The target is a PRD domain-containing protein from Bacillaceae.

Target sequence: MNKDSFTEEEKKLLEKSGDVTLCIKAYEFAIKQMENEKIYMTDFQRVSLLSHISGMVYRSVTGEKLFAIDHNLFAGISNESLHIAKKIKEYIGNLPEDEIYLLSIHFENAKRNSFSKGEL

Starting minibinder sequence: SREERVRRALRRFVEAKKESPAKAQEVLREVIASEDDPMVRMLGEVAFALVYLGGDLPERFARSQGVDV

Predicted starting complex, target first:
């Protein structure tokens, strides 16, 4: 996808990433991984996800260190959500394992959307 | 400072949670629009998602970052 499919708000987030091309690719990769798991986000959840991915790209390209996190906060996250997050972290590269947990909650939250629960 | 902005944002999320998930969404929208620092935005995005997962997770996250809640 090109930049013309992004809103002005989203374009600002892409620019803040420090690598617009990688940020677009990582975001598109994330959308594809979610589709594979039948996880669908609201418009706002997608903006929040893009903002988070933009920050991951920034940390990847600058080397800025992630603060320490309490892993117990993330104990309830599903394997599906962790798996998607791991793929994205590896796609971006140069990021610590803790990025997986921080990113995964976006997908766990999206699983709770009614339209992501198309099975009954 | 970054730490002050982080703590302010996290306190706002804990307070917004007490009102509704919709209020927490409004807070995050403001943080994303106003914060140039990706670390501050990331903490807001994490806190927001924890509101929807329930329990006292947002408060525990805020305390882990030095917020007295």
């Amino acid at each position: 996808m090109n930049k013309d499919s992004f809103t002005e708000e989203e374009k600002k987030l892409l620019e803040k990433s420090g690598d617009v091309t990688l940020c677009i690719k990582a975001y598109e990769f994330a959308i594809k991984q979610m589709e594979n798991e039948k996880i669908y986000m609201t418009d706002f959840q997608r903006v929040s996800l893009l903002s988070h991915i933009s920050g991951m790209v920034y940390r990847s390209v600058t080397g800025e260190k992630l603060f320490a996190i309490d892993h117990n906060l993330f104990a309830g996250i599903s394997n599906e959500s962790l798996h998607i997050a791991k793929k994205i972290k590896e796609y971006i590269g140069n990021l610590p394992e803790d990025e997986i947990y921080l990113l995964s909650i976006h997908f766990e939250n999206a699983k709770r959307n009614s339209f992501s629960k198309g099975e009954l | 400072s970054r730490e002050e902005r982080v703590r302010r944002a996290l306190r706002r999320f804990v307070e917004a949670k007490k009102e509704s998930p919709a209020k927490a969404q409004e807070v995050l929208r403001e943080v994303i629009a106003s914060e140039d620092d990706p670390m501050v935005r990331m903490l807001g995005e994490v806190a927001f998602a924890l509101v929807y997962l329930g329990g006292d997770l947002p408060e525990r996250f805020a305390r882990s970052q030095g917020v007295d809640v």

Every structure and outcome here is a computed prediction, with no experiment to confirm it.

The first mutant carries M42I, in helix 3 of the binder, where methionine rests against the target's H52, F67 and L102. Owing to this edit, the modelled complex weakens sharply. Isoleucine keeps H52 and picks up the target's L66, but loses F67 and L102. A shorter, branched side chain probably cannot reach as far as flexible methionine does. The starting design remains the parent sequence, the one on which new edits are made.

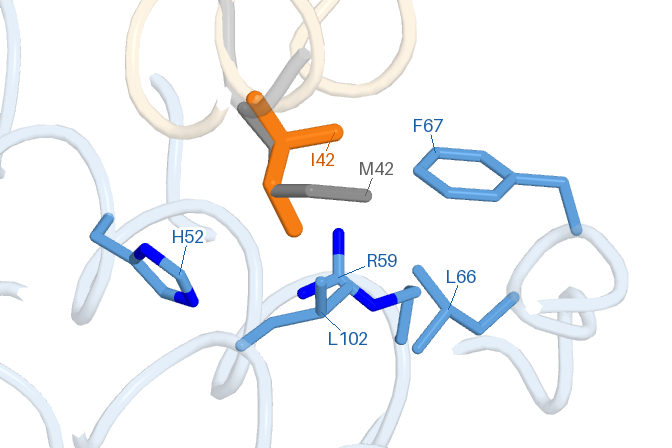
M42I near H52, R59, L66, F67 and L102, with the old side chain gray, the new one orange and these target residues blue. Only one of the repeated predictions is pictured each time, with dashes for its possible hydrogen bonds; some don't hold up in repeat predictions, and the text doesn't count them.

Q65K changes a helix 4 glutamine that lies against the target's F67. The edit is predicted to be about neutral for binding. Lysine still touches F67 and adds a hydrogen bond to the backbone of the target's A68, which may be worth little where water competes for it. The parent sequence keeps Q65.

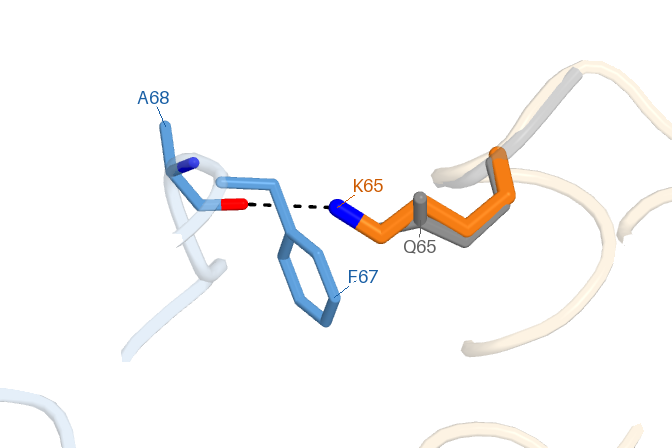
Q65K beside the target's F67 and A68.

The next mutant pairs M39L in helix 3 with F61Y in helix 4. The methionine touches the target's L66 and F67, and the phenylalanine its L73. Relative to the parent sequence, the pair makes a far poorer predicted binder. The mutant cannot be placed reliably on the target, so there are no contacts to explain the loss, and neither edit can be blamed alone. Both are dropped.

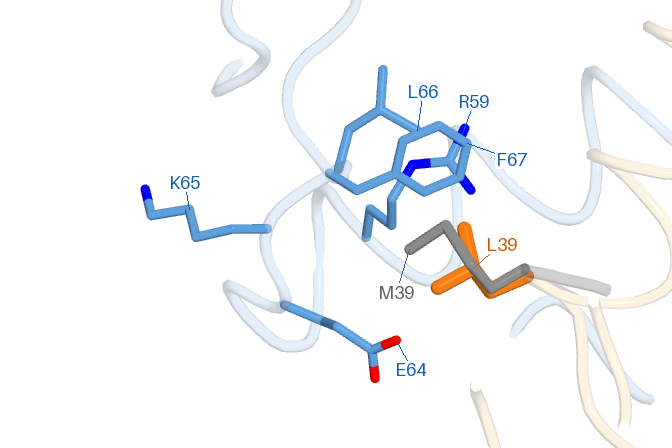
M39L with the target's R59, E64, K65, L66 and F67.

L53E puts an acid in helix 3, where leucine leans on the target's I105 and E108. Placed in the parent sequence, it shifts computed binding very unfavorably. Glutamate gives up both contacts and only grazes the target's N109 and R112. The likely cost is lost nonpolar packing, perhaps with repulsion from E108.

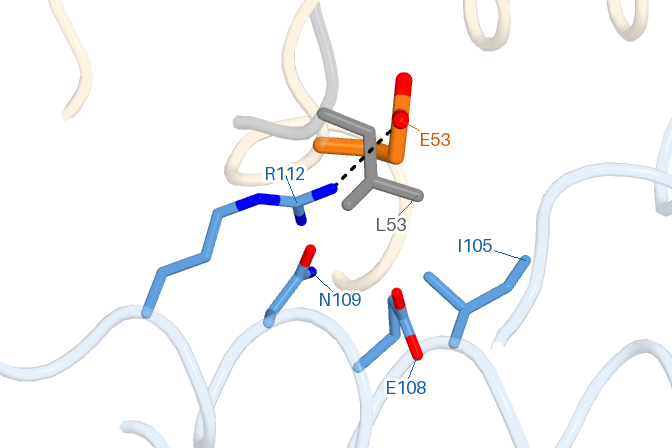
L53E near the target's I105, E108, N109 and R112.

V46Y enlarges a helix 3 valine that sits against the target's L102 and I105. Predicted affinity after this edit is greatly reduced. Tyrosine retains both partners and adds the target's F74, so its contacts alone do not explain the result. The site may lack room for the ring or a partner for its hydroxyl.

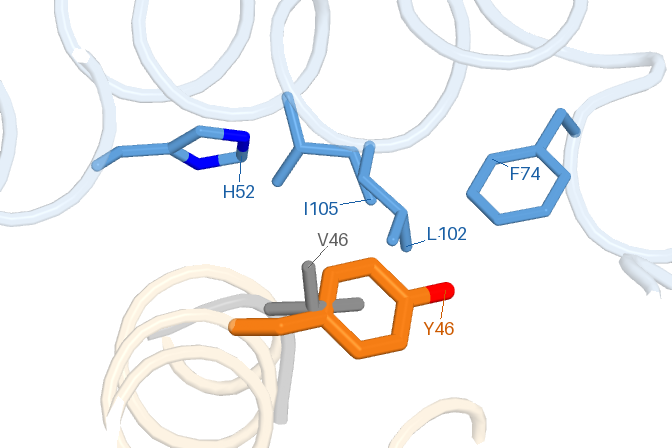
V46Y among the target's H52, F74, L102 and I105.

A49G removes a helix 3 methyl group that touches the target's I105. With this edit, the modelled complex strengthens. The glycine backbone hydrogen-bonds to the target's N109, the binder's V46 reaches the target's F74, and the binder's L50 takes over from L53 against I105. Losing the methyl may let the helix settle more snugly. A49G joins the parent sequence.

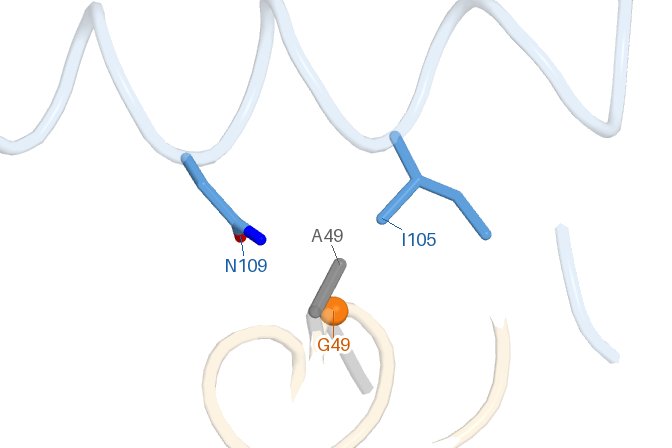
A49G beside the target's I105 and N109.

L43W replaces a helix 3 leucine that contacts the target's F67. It is predicted to be unfavorable for binding. Tryptophan holds on to F67 and also reaches the target's I69, so lost contacts are not the explanation. Its bulk may simply be awkward here, and leucine stays.

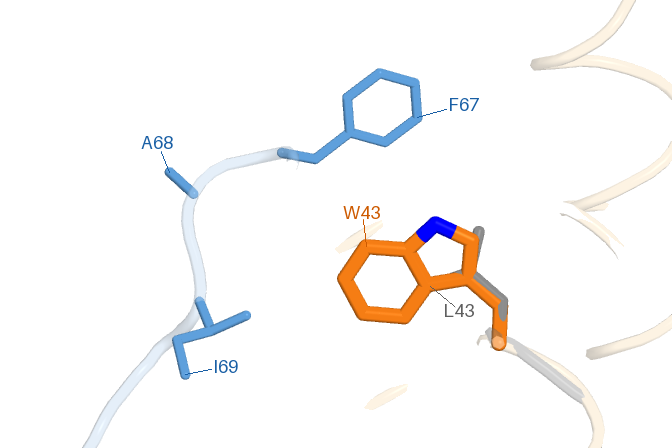
L43W near the target's F67, A68 and I69.

Q25R in helix 2 and P38H in helix 3 come together. The glutamine lies on the target's F44, and the proline on its G55 and Y58. Compared with the parent sequence, this mutant is expected to be a better binder. R25 keeps F44 and hydrogen-bonds to the backbone of the target's E119. H38 keeps proline's partners and adds hydrogen bonds to the target's R59 and E64, while the binder's E45 gains one to the target's H52. These polar links plausibly account for the gain, though the credit cannot be divided between the edits. Both are carried forward.

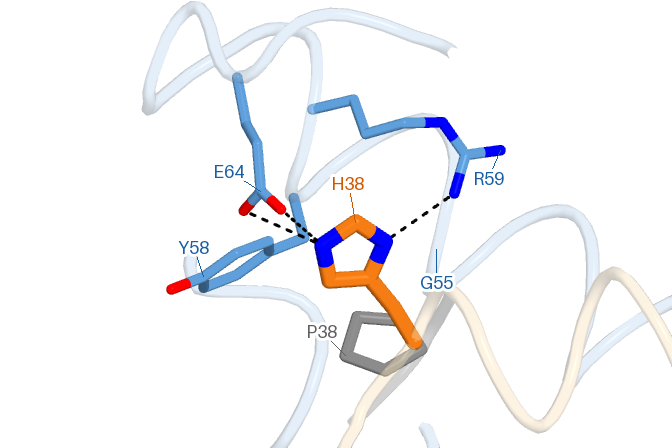
P38H with the target's G55, Y58, R59 and E64.

R2S swaps out a helix 1 arginine that forms a salt bridge with the target's E64. In the parent sequence, it leaves predicted binding about where it was. Serine makes no lasting contact with the target, which suggests that the bridge adds little, perhaps because the binder's H38 also engages E64. The edit is not kept.

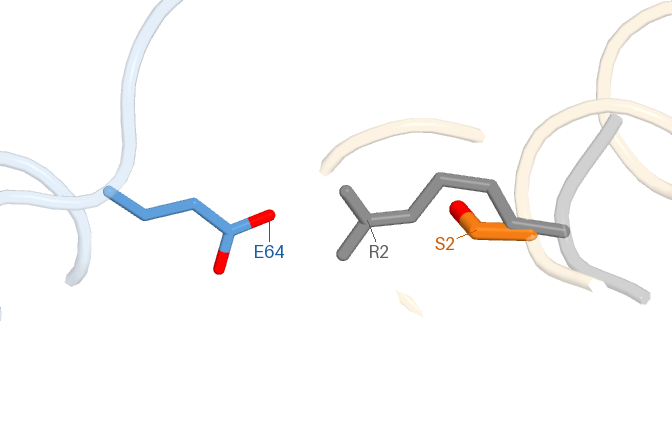
R2S and the target's E64.

Y52M alters a helix 3 tyrosine that touches the target's L120 and hydrogen-bonds through its own backbone to the target's R112. Computed affinity after the edit is improved. Methionine preserves the backbone bond but loses L120, and no new contact accounts for the gain. A slimmer, more flexible side chain may be easier to accommodate. Y52M enters the parent sequence.

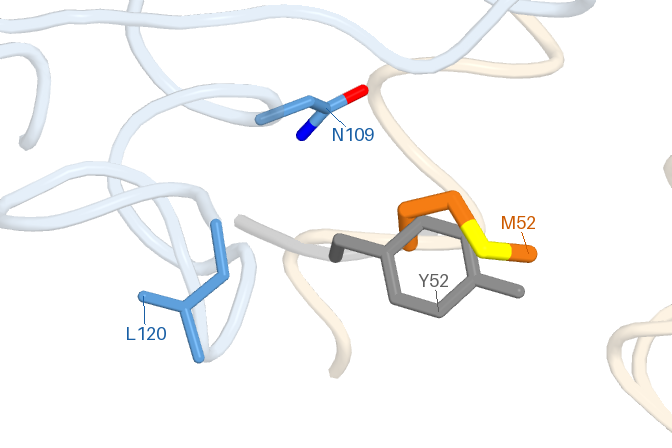
Y52M near the target's N109 and L120.

H38F exchanges one ring for another, at the histidine that rests on the target's Y58 and hydrogen-bonds to its R59 and E64. As a result, the predicted complex weakens. Phenylalanine cannot make those bonds and lies against the target's L13, K16, S17, S54, G55 and Y58, while the binder's I32 loses its packing. Histidine's polar ring seems to suit this spot better than a purely greasy one, and it stays.

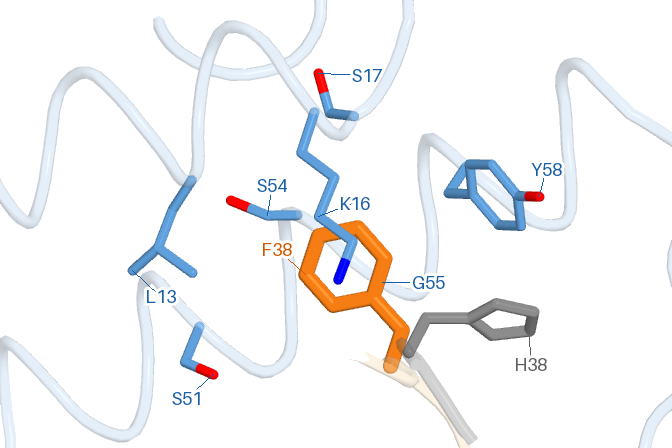
H38F among the target's L13, K16, S17, S51, S54, G55 and Y58.

V46D brings a charge to the binder's valine position, which now faces the target's F74 and L102. The edit is computed to be highly unfavorable for binding. Aspartate keeps L102 and hydrogen-bonds to the target's H52 and H106, but loses F74. The new bonds probably fail to repay the cost of stripping water from a carboxylate.

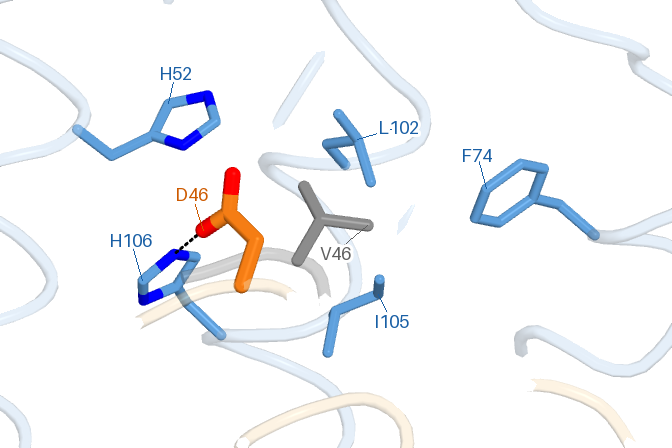
V46D with the target's H52, F74, L102, I105 and H106.

V46Q puts a neutral amide in place of the same valine, next to F74 and L102. Against the parent sequence, this makes a much poorer binder in the prediction. Glutamine also bonds to the target's H52 and H106 and also loses F74, so charge is unlikely to be the whole problem. Taken with tyrosine and aspartate, it points to a site suited to a small, nonpolar side chain.

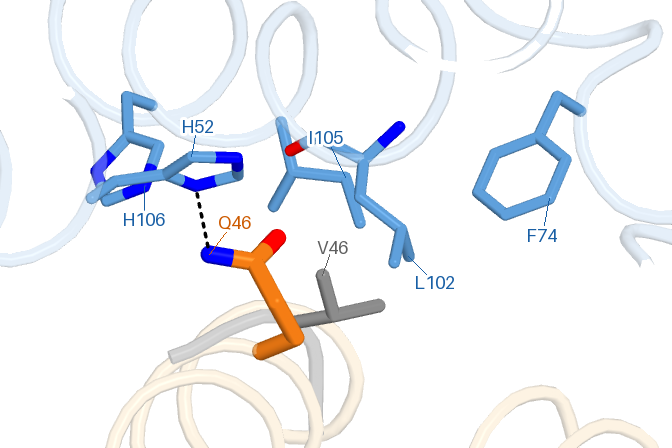
V46Q with the target's H52, F74, L102, I105 and H106.

L53D changes the leucine that now touches the target's E108 and makes a backbone hydrogen bond to its R112. Introduced into the parent sequence, it lowers expected binding steeply. Aspartate only brushes the target's N109 and R112, and the binder's E45 loses its hydrogen bond to the target's H52. As with glutamate, an acid near E108 seems a poor substitute for leucine's packing.

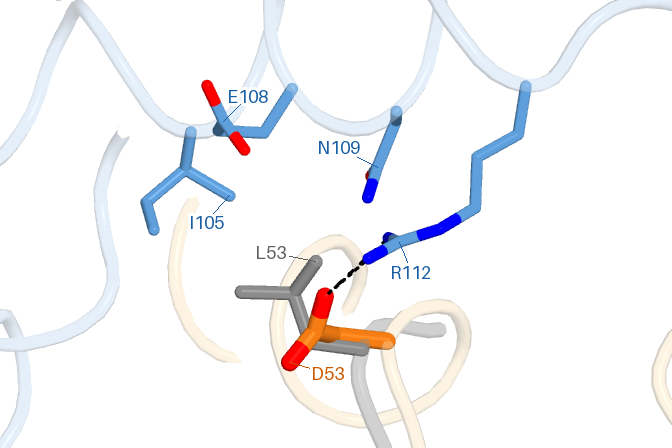
L53D near the target's I105, E108, N109 and R112.

R25Q and L28A change two helix 2 residues that both lie on the target's F44, with the first restoring the starting glutamine. Modelled affinity after the pair is much reduced. Both new residues still touch F44, although the binder's V46 loses the target's F74. Alanine probably covers the F44 ring less well than leucine, but losing arginine may matter too, and neither edit is tested alone.

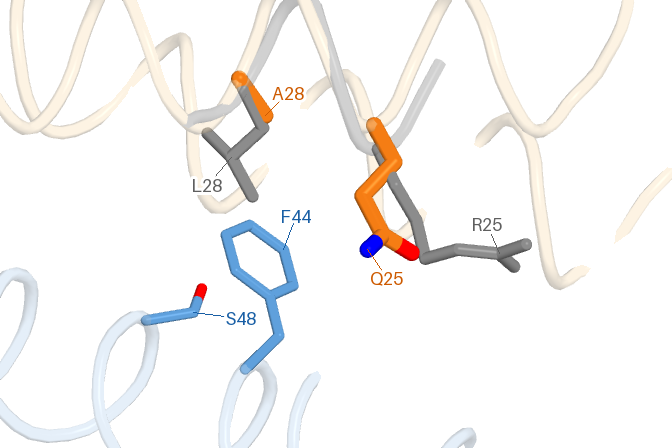
L28A and R25Q beside the target's F44 and S48.

E35W sits in the loop between helices 2 and 3, where the glutamate's backbone hydrogen-bonds to the target's K16. Owing to the edit, the computed complex weakens greatly. Tryptophan finds no stable partner on the target. The binder's R29 also loses the target's F44, and its I32 loses the target's L13 and S48, suggesting that the altered loop unseats helix 2.

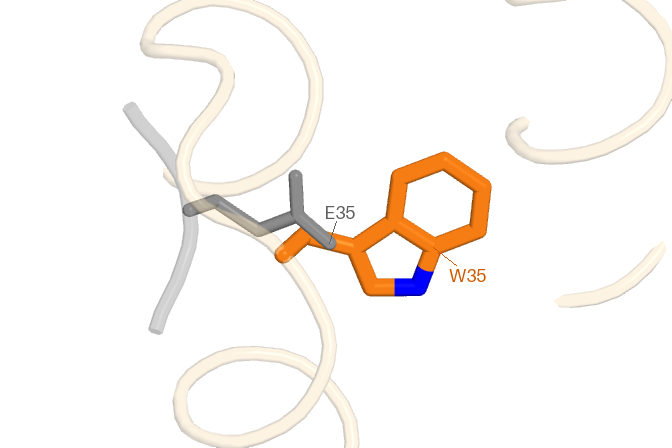
E35W, with no target residue close enough to be drawn.

The best design overall carries Q25R, P38H, A49G and Y52M. It is predicted to bind far better than the start, with a confidently modelled interface.

Final sequence: SREERVRRALRRFVEAKKESPAKAREVLREVIASEDDHMVRMLGEVAFGLVMLGGDLPERFARSQGVDV

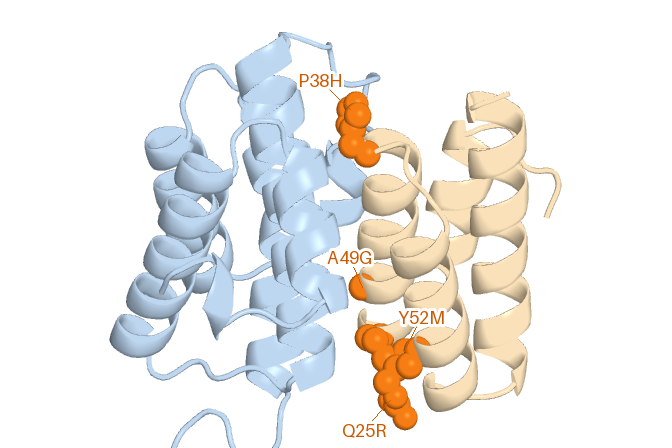
The whole final complex, with the target pale blue, the binder pale orange and the side chains that differ from the start as orange spheres.

The predictions favor a binder whose helix 3 lays well-fitted nonpolar side chains along the target. That means flexible methionine at 42 for the target's F67 and L102, leucine at 43 for its F67, compact valine at 46 for its F74 and L102, and leucine at 53 beside its E108. On the same helix, glycine is preferred to alanine at 49, where the backbone meets the target's N109, and methionine to tyrosine at 52. At 38, histidine offers hydrogen bonds to the target's R59 and E64 that phenylalanine cannot.

Around this core, the favored design keeps R25 and L28 together on the target's F44, I32 against the target's L13, S48 and S51, and E35 in the loop. Binder positions 2 and 65 tolerate the edits tried. The predictions argue against acids at 53, polar or bulky residues at 46, isoleucine at 42, tryptophan at 35 or 43, and M39L combined with F61Y. On this target, extra contacts appear to help only when the side chain's size and polarity also suit the site.